Mutating a nanobody against a GST N-terminal domain-containing protein

The surface this nanobody covered on its target, a GST N-terminal domain-containing protein, consisted mostly of loops and an adjoining stretch of helix. It offered prolines and aromatic rings to rest against, exposed backbone for hydrogen bonding, and scattered charges.

Target sequence: MGEVVNNMVKLFVTPSCPYCFTLKEFLKEHNIKFKEIDVSQNEKVKDELIKKTGKMEVPIVEIEGEIIVGFDKEKICKLLNIKE

Starting nanobody: QVQLQESGGGLVQAGGSLRLSCTTSGFESDNYTLSWFRQAPGEEREFVGAISKGTGSTYYADSVKGRFTISRDNAKNTFYLQMNSLKTEDTAVYYCAALEGILSGNSVILLEYYWGQGTQVTVSS

Co-folded model of the target and the binder:
Amino acid sequence: MGEVVNNMVKLFVTPSCPYCFTLKEFLKEHNIKFKEIDVSQNEKVKDELIKKTGKMEVPIVEIEGEIIVGFDKEKICKLLNIKE
Amino acid sequence: QVQLQESGGGLVQAGGSLRLSCTTSGFESDNYTLSWFRQAPGEEREFVGAISKGTGSTYYADSVKGRFTISRDNAKNTFYLQMNSLKTEDTAVYYCAALEGILSGNSVILLEYYWGQGTQVTVSS
């Protein structure tokens, strides 16, 4: 296999969100490392999410500074070079 | 107001089964996901599984897949966690929680998160 690119991938999620669960499973399937930030239990994180994205939605995917709202599979695959 | 009430916790032998219930009330719509979490002493709260109220779709943490099943009875506004093949590491306080949010394409617009009080499950060897 090729080199595993050390991309910073952050997920702003809640555990109960169905798209958040599906997104995490997709990334695990493709061996993508990510940092998970649970917005459900911290009002400061929620406020930072709104500041950063203008939205109170999950999941939010941040890939090397680029913000993606929702499980936009096509855009995520393009940014992470995942072939589906 | 939204209320969540767990019941069904108790002591059970390893290899046994137990069913937890979560009775819900006060929701204005079916735009919520019901979840089960658990927390063992000294550990962080762990996601167990969830069911969408509207669609009935279920999903589970890897640690419980194939052993735990979430179901619903809409007539009773009750959700169940069926726990089979129990192990001592399943010992925890189990919480029912609800995420009220609006499904929007591939995301959820967050409204409110609600928690029950928890019910103790103890699995003895």

All structures and binding effects described here were predicted by computer, and none was measured. Residues are numbered sequentially along each chain, without an antibody scheme, and belong to the nanobody unless marked as the target's.

At the start, T33 in the first binding loop (CDR1), Y59 in CDR2, and framework residues S35, F37 and F47 gathered around target P15 and S16. In CDR3, the backbones of N106, V108 and L110 hydrogen-bonded to those of target F71, V58 and M56, respectively, while Y113 lay against target T14 and S40. Each mutant was made from, and compared with, the baseline, meaning the best design so far.

T33N appeared to impair predicted binding. Threonine had rested against target S16, but the asparagine mutant could not be placed reliably, so there were no new contacts to explain the loss. The starting design remained the baseline.

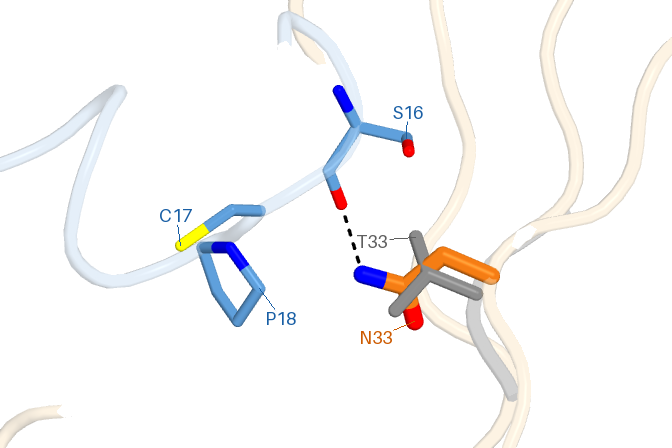
T33N is shown with the old side chain in gray, the new one in orange, and target S16, C17 and P18 in blue. Dashes in these pictures mark polar contacts in a single prediction; a bond that most other predictions lack is treated as absent in the text.

For S52I, V108I and L110I together, the computed call was far better. S52 had made no lasting contact, whereas I52 lay against target P18. Position 108 stayed on target C17 and traded target Y19 for target V58, position 110 kept its partners, and both retained their backbone hydrogen bonds. Elsewhere, L103 settled onto target Y19 and Y113 hydrogen-bonded to target T14. Better nonpolar packing probably helped, though no single mutation could be credited. This mutant became the baseline.

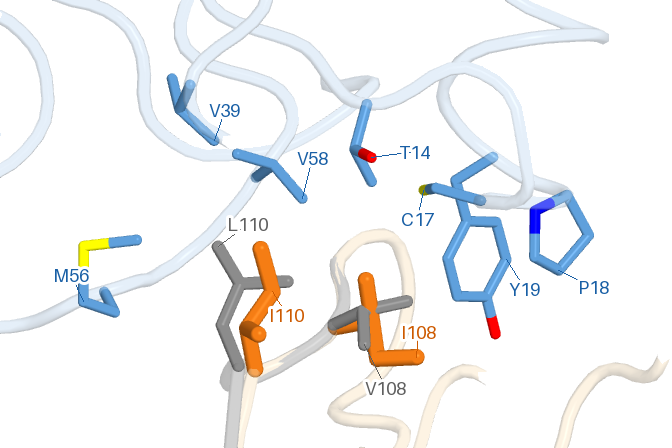
V108I and L110I are shown with target residues including C17, Y19, M56 and V58.

Our model suggested that N106Q hindered recognition of the target. Glutamine kept the backbone pairing and packing with target F71, but lost asparagine's additional hydrogen bond to that backbone and its contact with target G70. The extra methylene may have carried the amide past its partner.

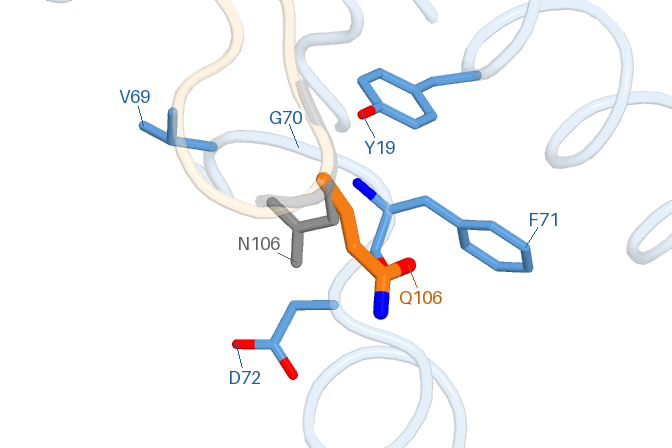
N106Q is shown beside target G70, F71 and D72.

Predicted affinity improved after T33V. Valine only grazed target S16 and P18, while F47 gained contact with target S16 and L99 lost it. Valine has threonine's branched shape with a methyl in place of the hydroxyl, which may have suited the nearby proline, although the contacts alone gave no clear reason. V33 was carried forward.

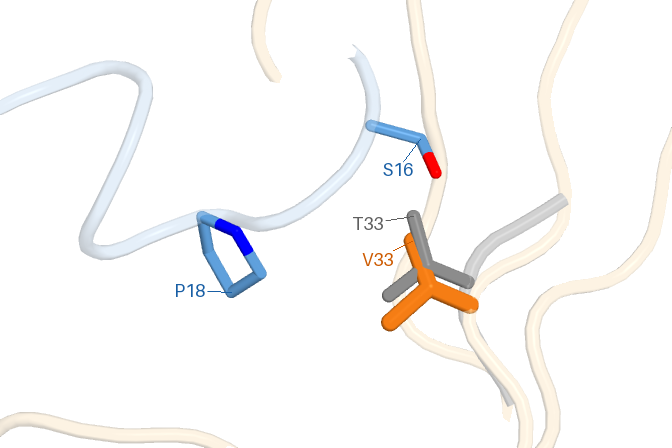
T33V is shown with target S16 and P18.

The mutant combining I102R, S104R and I110L looked like a worse binder than the baseline in the prediction. Position 102 had no stable contact before or after, and L110 kept isoleucine's partners. R104 gave up a backbone hydrogen bond to target Y19 and formed a salt bridge with target E57, but also approached the positive target K55. Repulsion may have offset the attraction, though the mutations were not separated.

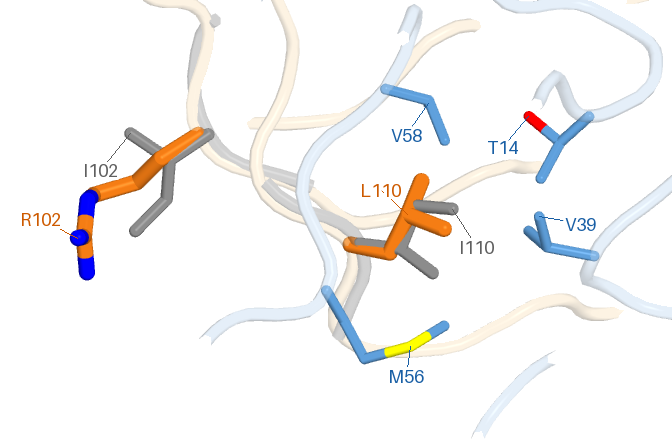
I110L and I102R are shown with target T14, V39, M56 and V58.

L103A, N106G and I110L together appeared to impair modelled binding severely. A103 scarcely reached target Y19, where leucine had rested. G106 kept its backbone bond but no longer packed against target G70 and F71, and the contacts at 110 were unchanged. Backbone pairing alone seemed insufficient once the surrounding side chains were trimmed.

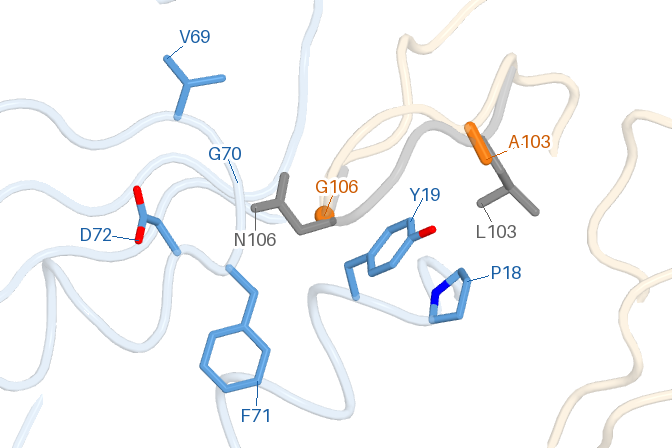
N106G and L103A are shown with target Y19, G70 and F71.

For N106D, the predicted call was far worse. Asparagine had fitted against target G70 and F71, but no dependable arrangement emerged for the mutant. Aspartate is similar in size, so its negative charge near target D72, or its lack of a side-chain hydrogen-bond donor, was a plausible but unconfirmed cause.

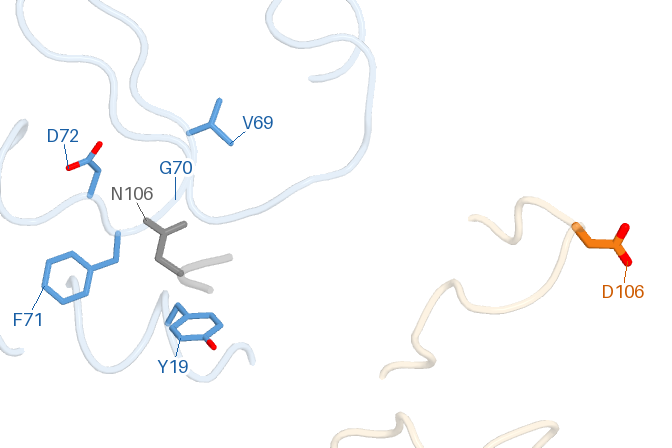
N106D is laid onto the earlier design's pose, beside target G70, F71 and D72.

Our model suggested that Y113E greatly hindered recognition. Tyrosine had hydrogen-bonded to target T14 and S16 and lain against target T14 and S40, whereas glutamate merely brushed target S40. Y59 also lost its bond to the backbone of target S16. A shorter, charged side chain probably could not replace the broad ring.

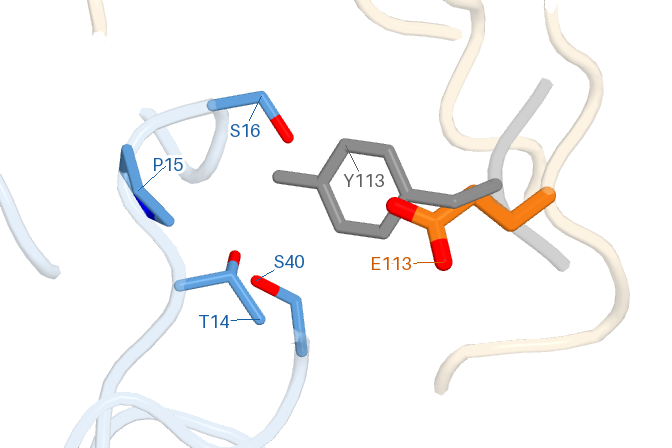
Y113E is shown with target T14, P15, S16 and S40.

Expected affinity was reduced after Y113K. Lysine made only glancing contact with target T14 and S16, and a new contact between I109 and target K55 did not compensate. With both charges faring poorly, the missing tyrosine seemed to matter more than the sign of its replacement.

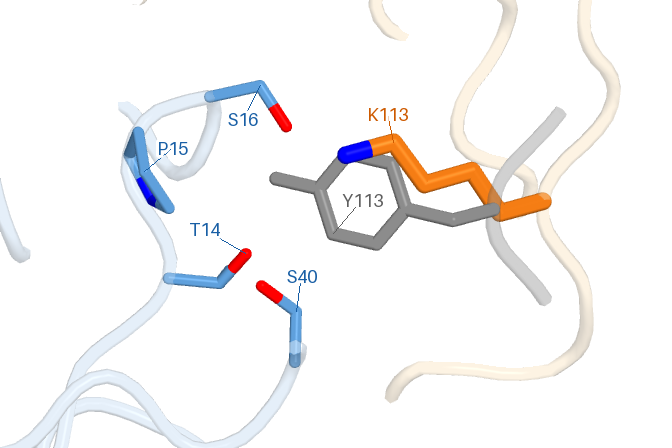
Y113K is shown beside target T14, P15, S16 and S40.

The T58A mutant looked like a better binder than the baseline in the model. Neither threonine nor alanine at this CDR2 position touched the target consistently, so the contacts did not explain the gain. A58 joined the baseline.

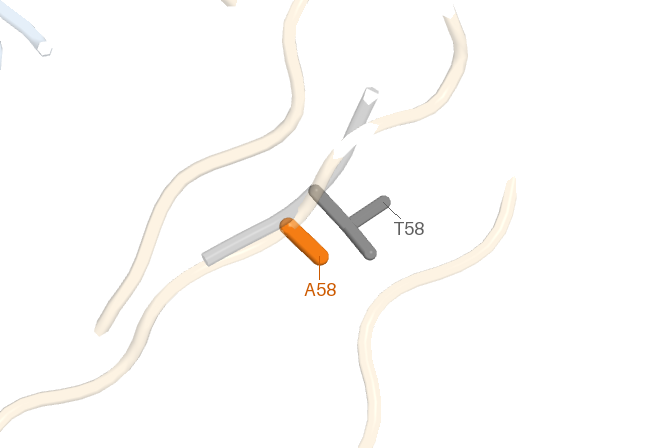
T58A is shown with no target residue close enough to be drawn.

Y113E, now made alongside A58, appeared to impair predicted binding sharply. This time glutamate hydrogen-bonded to the side chain and backbone of target S16, but tyrosine's contacts with target T14 and S40 vanished, and F47 came off target P15 and S16. The new hydrogen bonds apparently did not repay the lost packing.

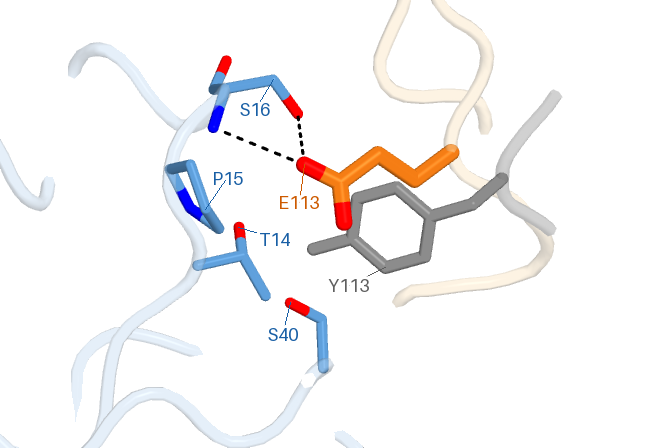
Y113E is shown among target T14, P15, S16 and S40.

For N106Y, the computed call was worse. The ring spread across target G70, F71 and D72 and the backbone pairing survived, but asparagine's additional bond to the backbone of target F71 disappeared. As with glutamine, this suggested that a well-placed amide was worth more than greater reach.

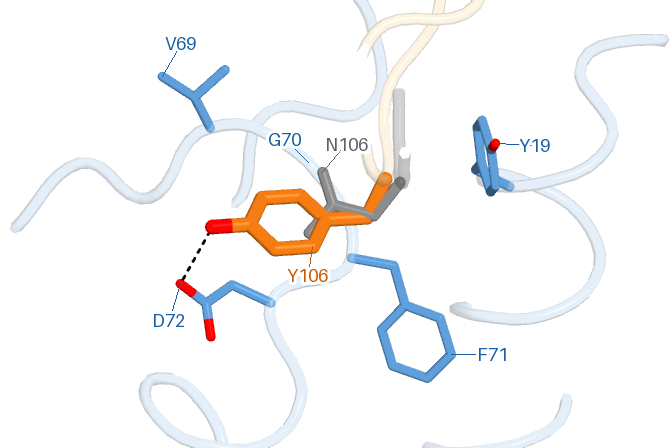
N106Y is shown with target G70, F71 and D72.

Our model suggested that G54S did not appreciably affect recognition. This CDR2 position had no regular partner on the target as either glycine or serine, consistent with a neutral change. The baseline kept G54.

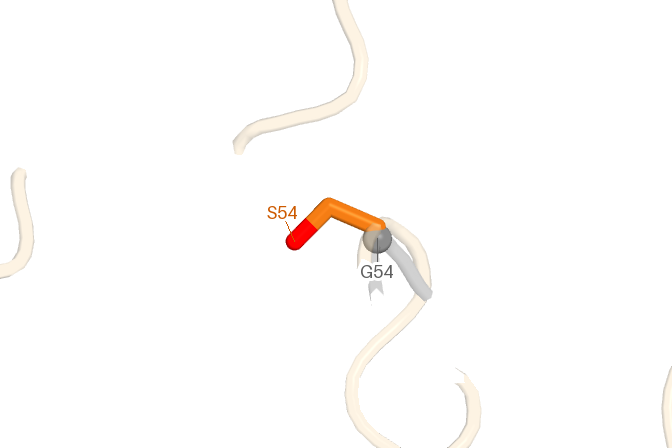
G54S is shown without target residues, none being near enough to draw.

Predicted affinity was greatly reduced after I52Y. Isoleucine had leaned on target P18, whereas tyrosine found no lasting contact, and V33 lost its contact with target S16. Aromatic rings often stack well on proline, but this site seemed to suit a more compact aliphatic group.

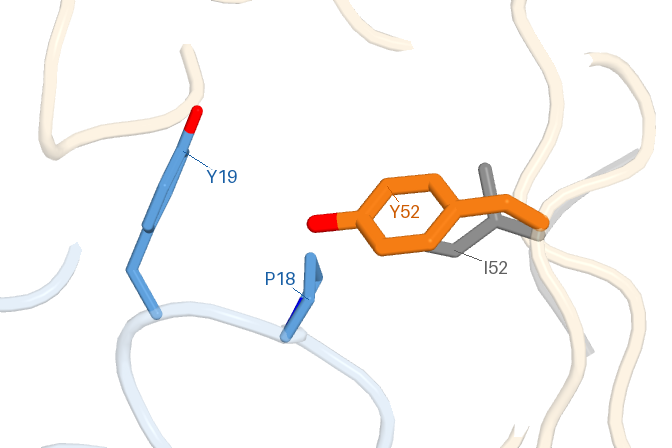
I52Y is shown with target P18 and Y19.

The mutant carrying K53R, S104R and Y113E looked like a far worse binder than the baseline in the prediction. Position 53 remained without a steady partner. S104 had skimmed target E57, while R104 sat near the like charge of target K55 with no salt bridge. E113 bonded to target S16 but left target T14 and S40. Y113E had been very costly alone and could have accounted for the result, leaving the arginines' share uncertain.

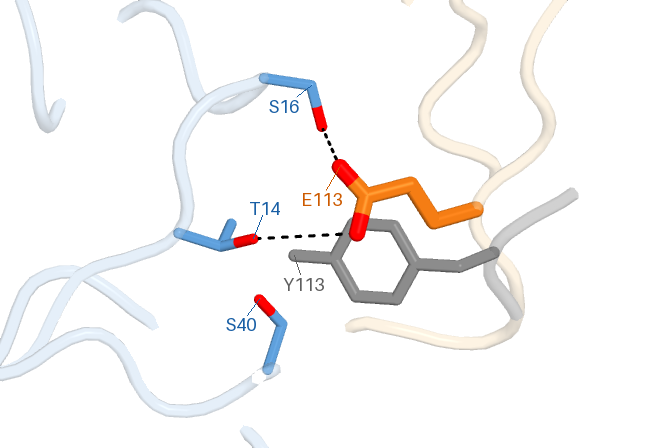
Y113E is shown with target T14, S16 and S40.

V33S appeared to impair computed binding badly. Serine replaced valine's packing against target S16 with a hydrogen bond to that residue's backbone. Since valine had beaten threonine, and asparagine had lost to it, this position seemed to reward a branched, nonpolar shape over hydrogen bonding.

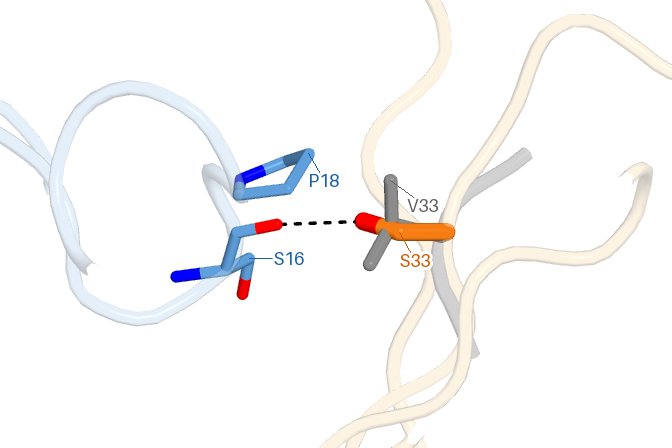
V33S is shown beside target S16 and P18.

For S107N, the predicted call was far worse. Serine had both hydrogen-bonded to target E57 and nestled against it, while asparagine kept only the bond. V33 and F47 also lost contact with target S16 as L99 gained it, hinting that the larger side chain disturbed the fit beyond its own site.

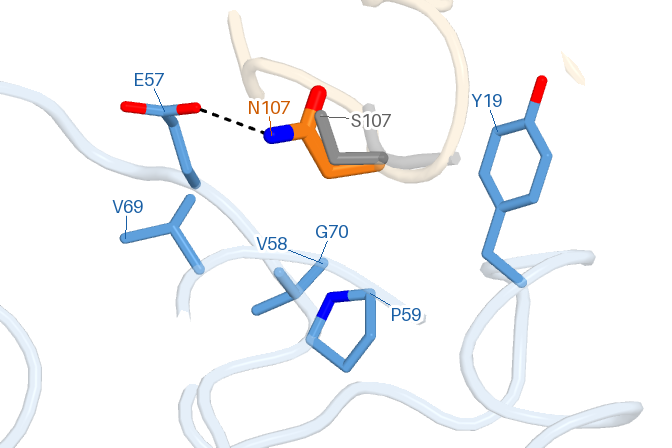
S107N is shown with target residues including Y19, E57 and V58.

The best design overall carried T33V, S52I, T58A, V108I and L110I. It was predicted to bind far better than the starting nanobody, and its interface was modelled with confidence.

Final nanobody: QVQLQESGGGLVQAGGSLRLSCTTSGFESDNYVLSWFRQAPGEEREFVGAIIKGTGSAYYADSVKGRFTISRDNAKNTFYLQMNSLKTEDTAVYYCAALEGILSGNSIIILEYYWGQGTQVTVSS

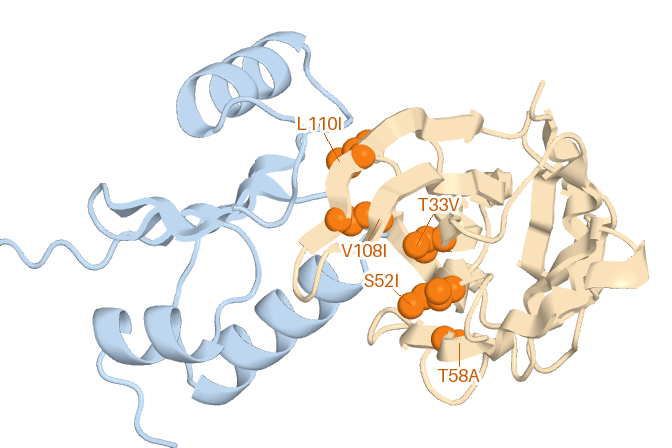
The whole final complex is shown with the target in pale blue, the nanobody in pale orange, and side chains that differ from the start as orange spheres.

The predictions favored a CDR3 whose backbone paired with target M56, V58 and F71, supported by closely fitting side chains. That meant asparagine at 106 against target G70 and F71, a small serine at 107 beside target E57, and tyrosine at 113 across target T14 and S40. Leucine at 103 and isoleucines at 108 and 110 supplied nonpolar packing, although these positions were only tested in combinations. Around target S16 and P18, the preference was for branched, nonpolar residues, valine at 33 and isoleucine at 52, beside the unchanged aromatics F37, F47 and Y59. Alanine at 58 was favored for no evident reason.

The predictions argued against charge at 113, small polar residues in place of valine at 33, a bulky ring at 52, enlargement at 107, and every replacement tried at 106. On this surface, a new hydrogen bond was generally a poor trade for a side chain that already fitted.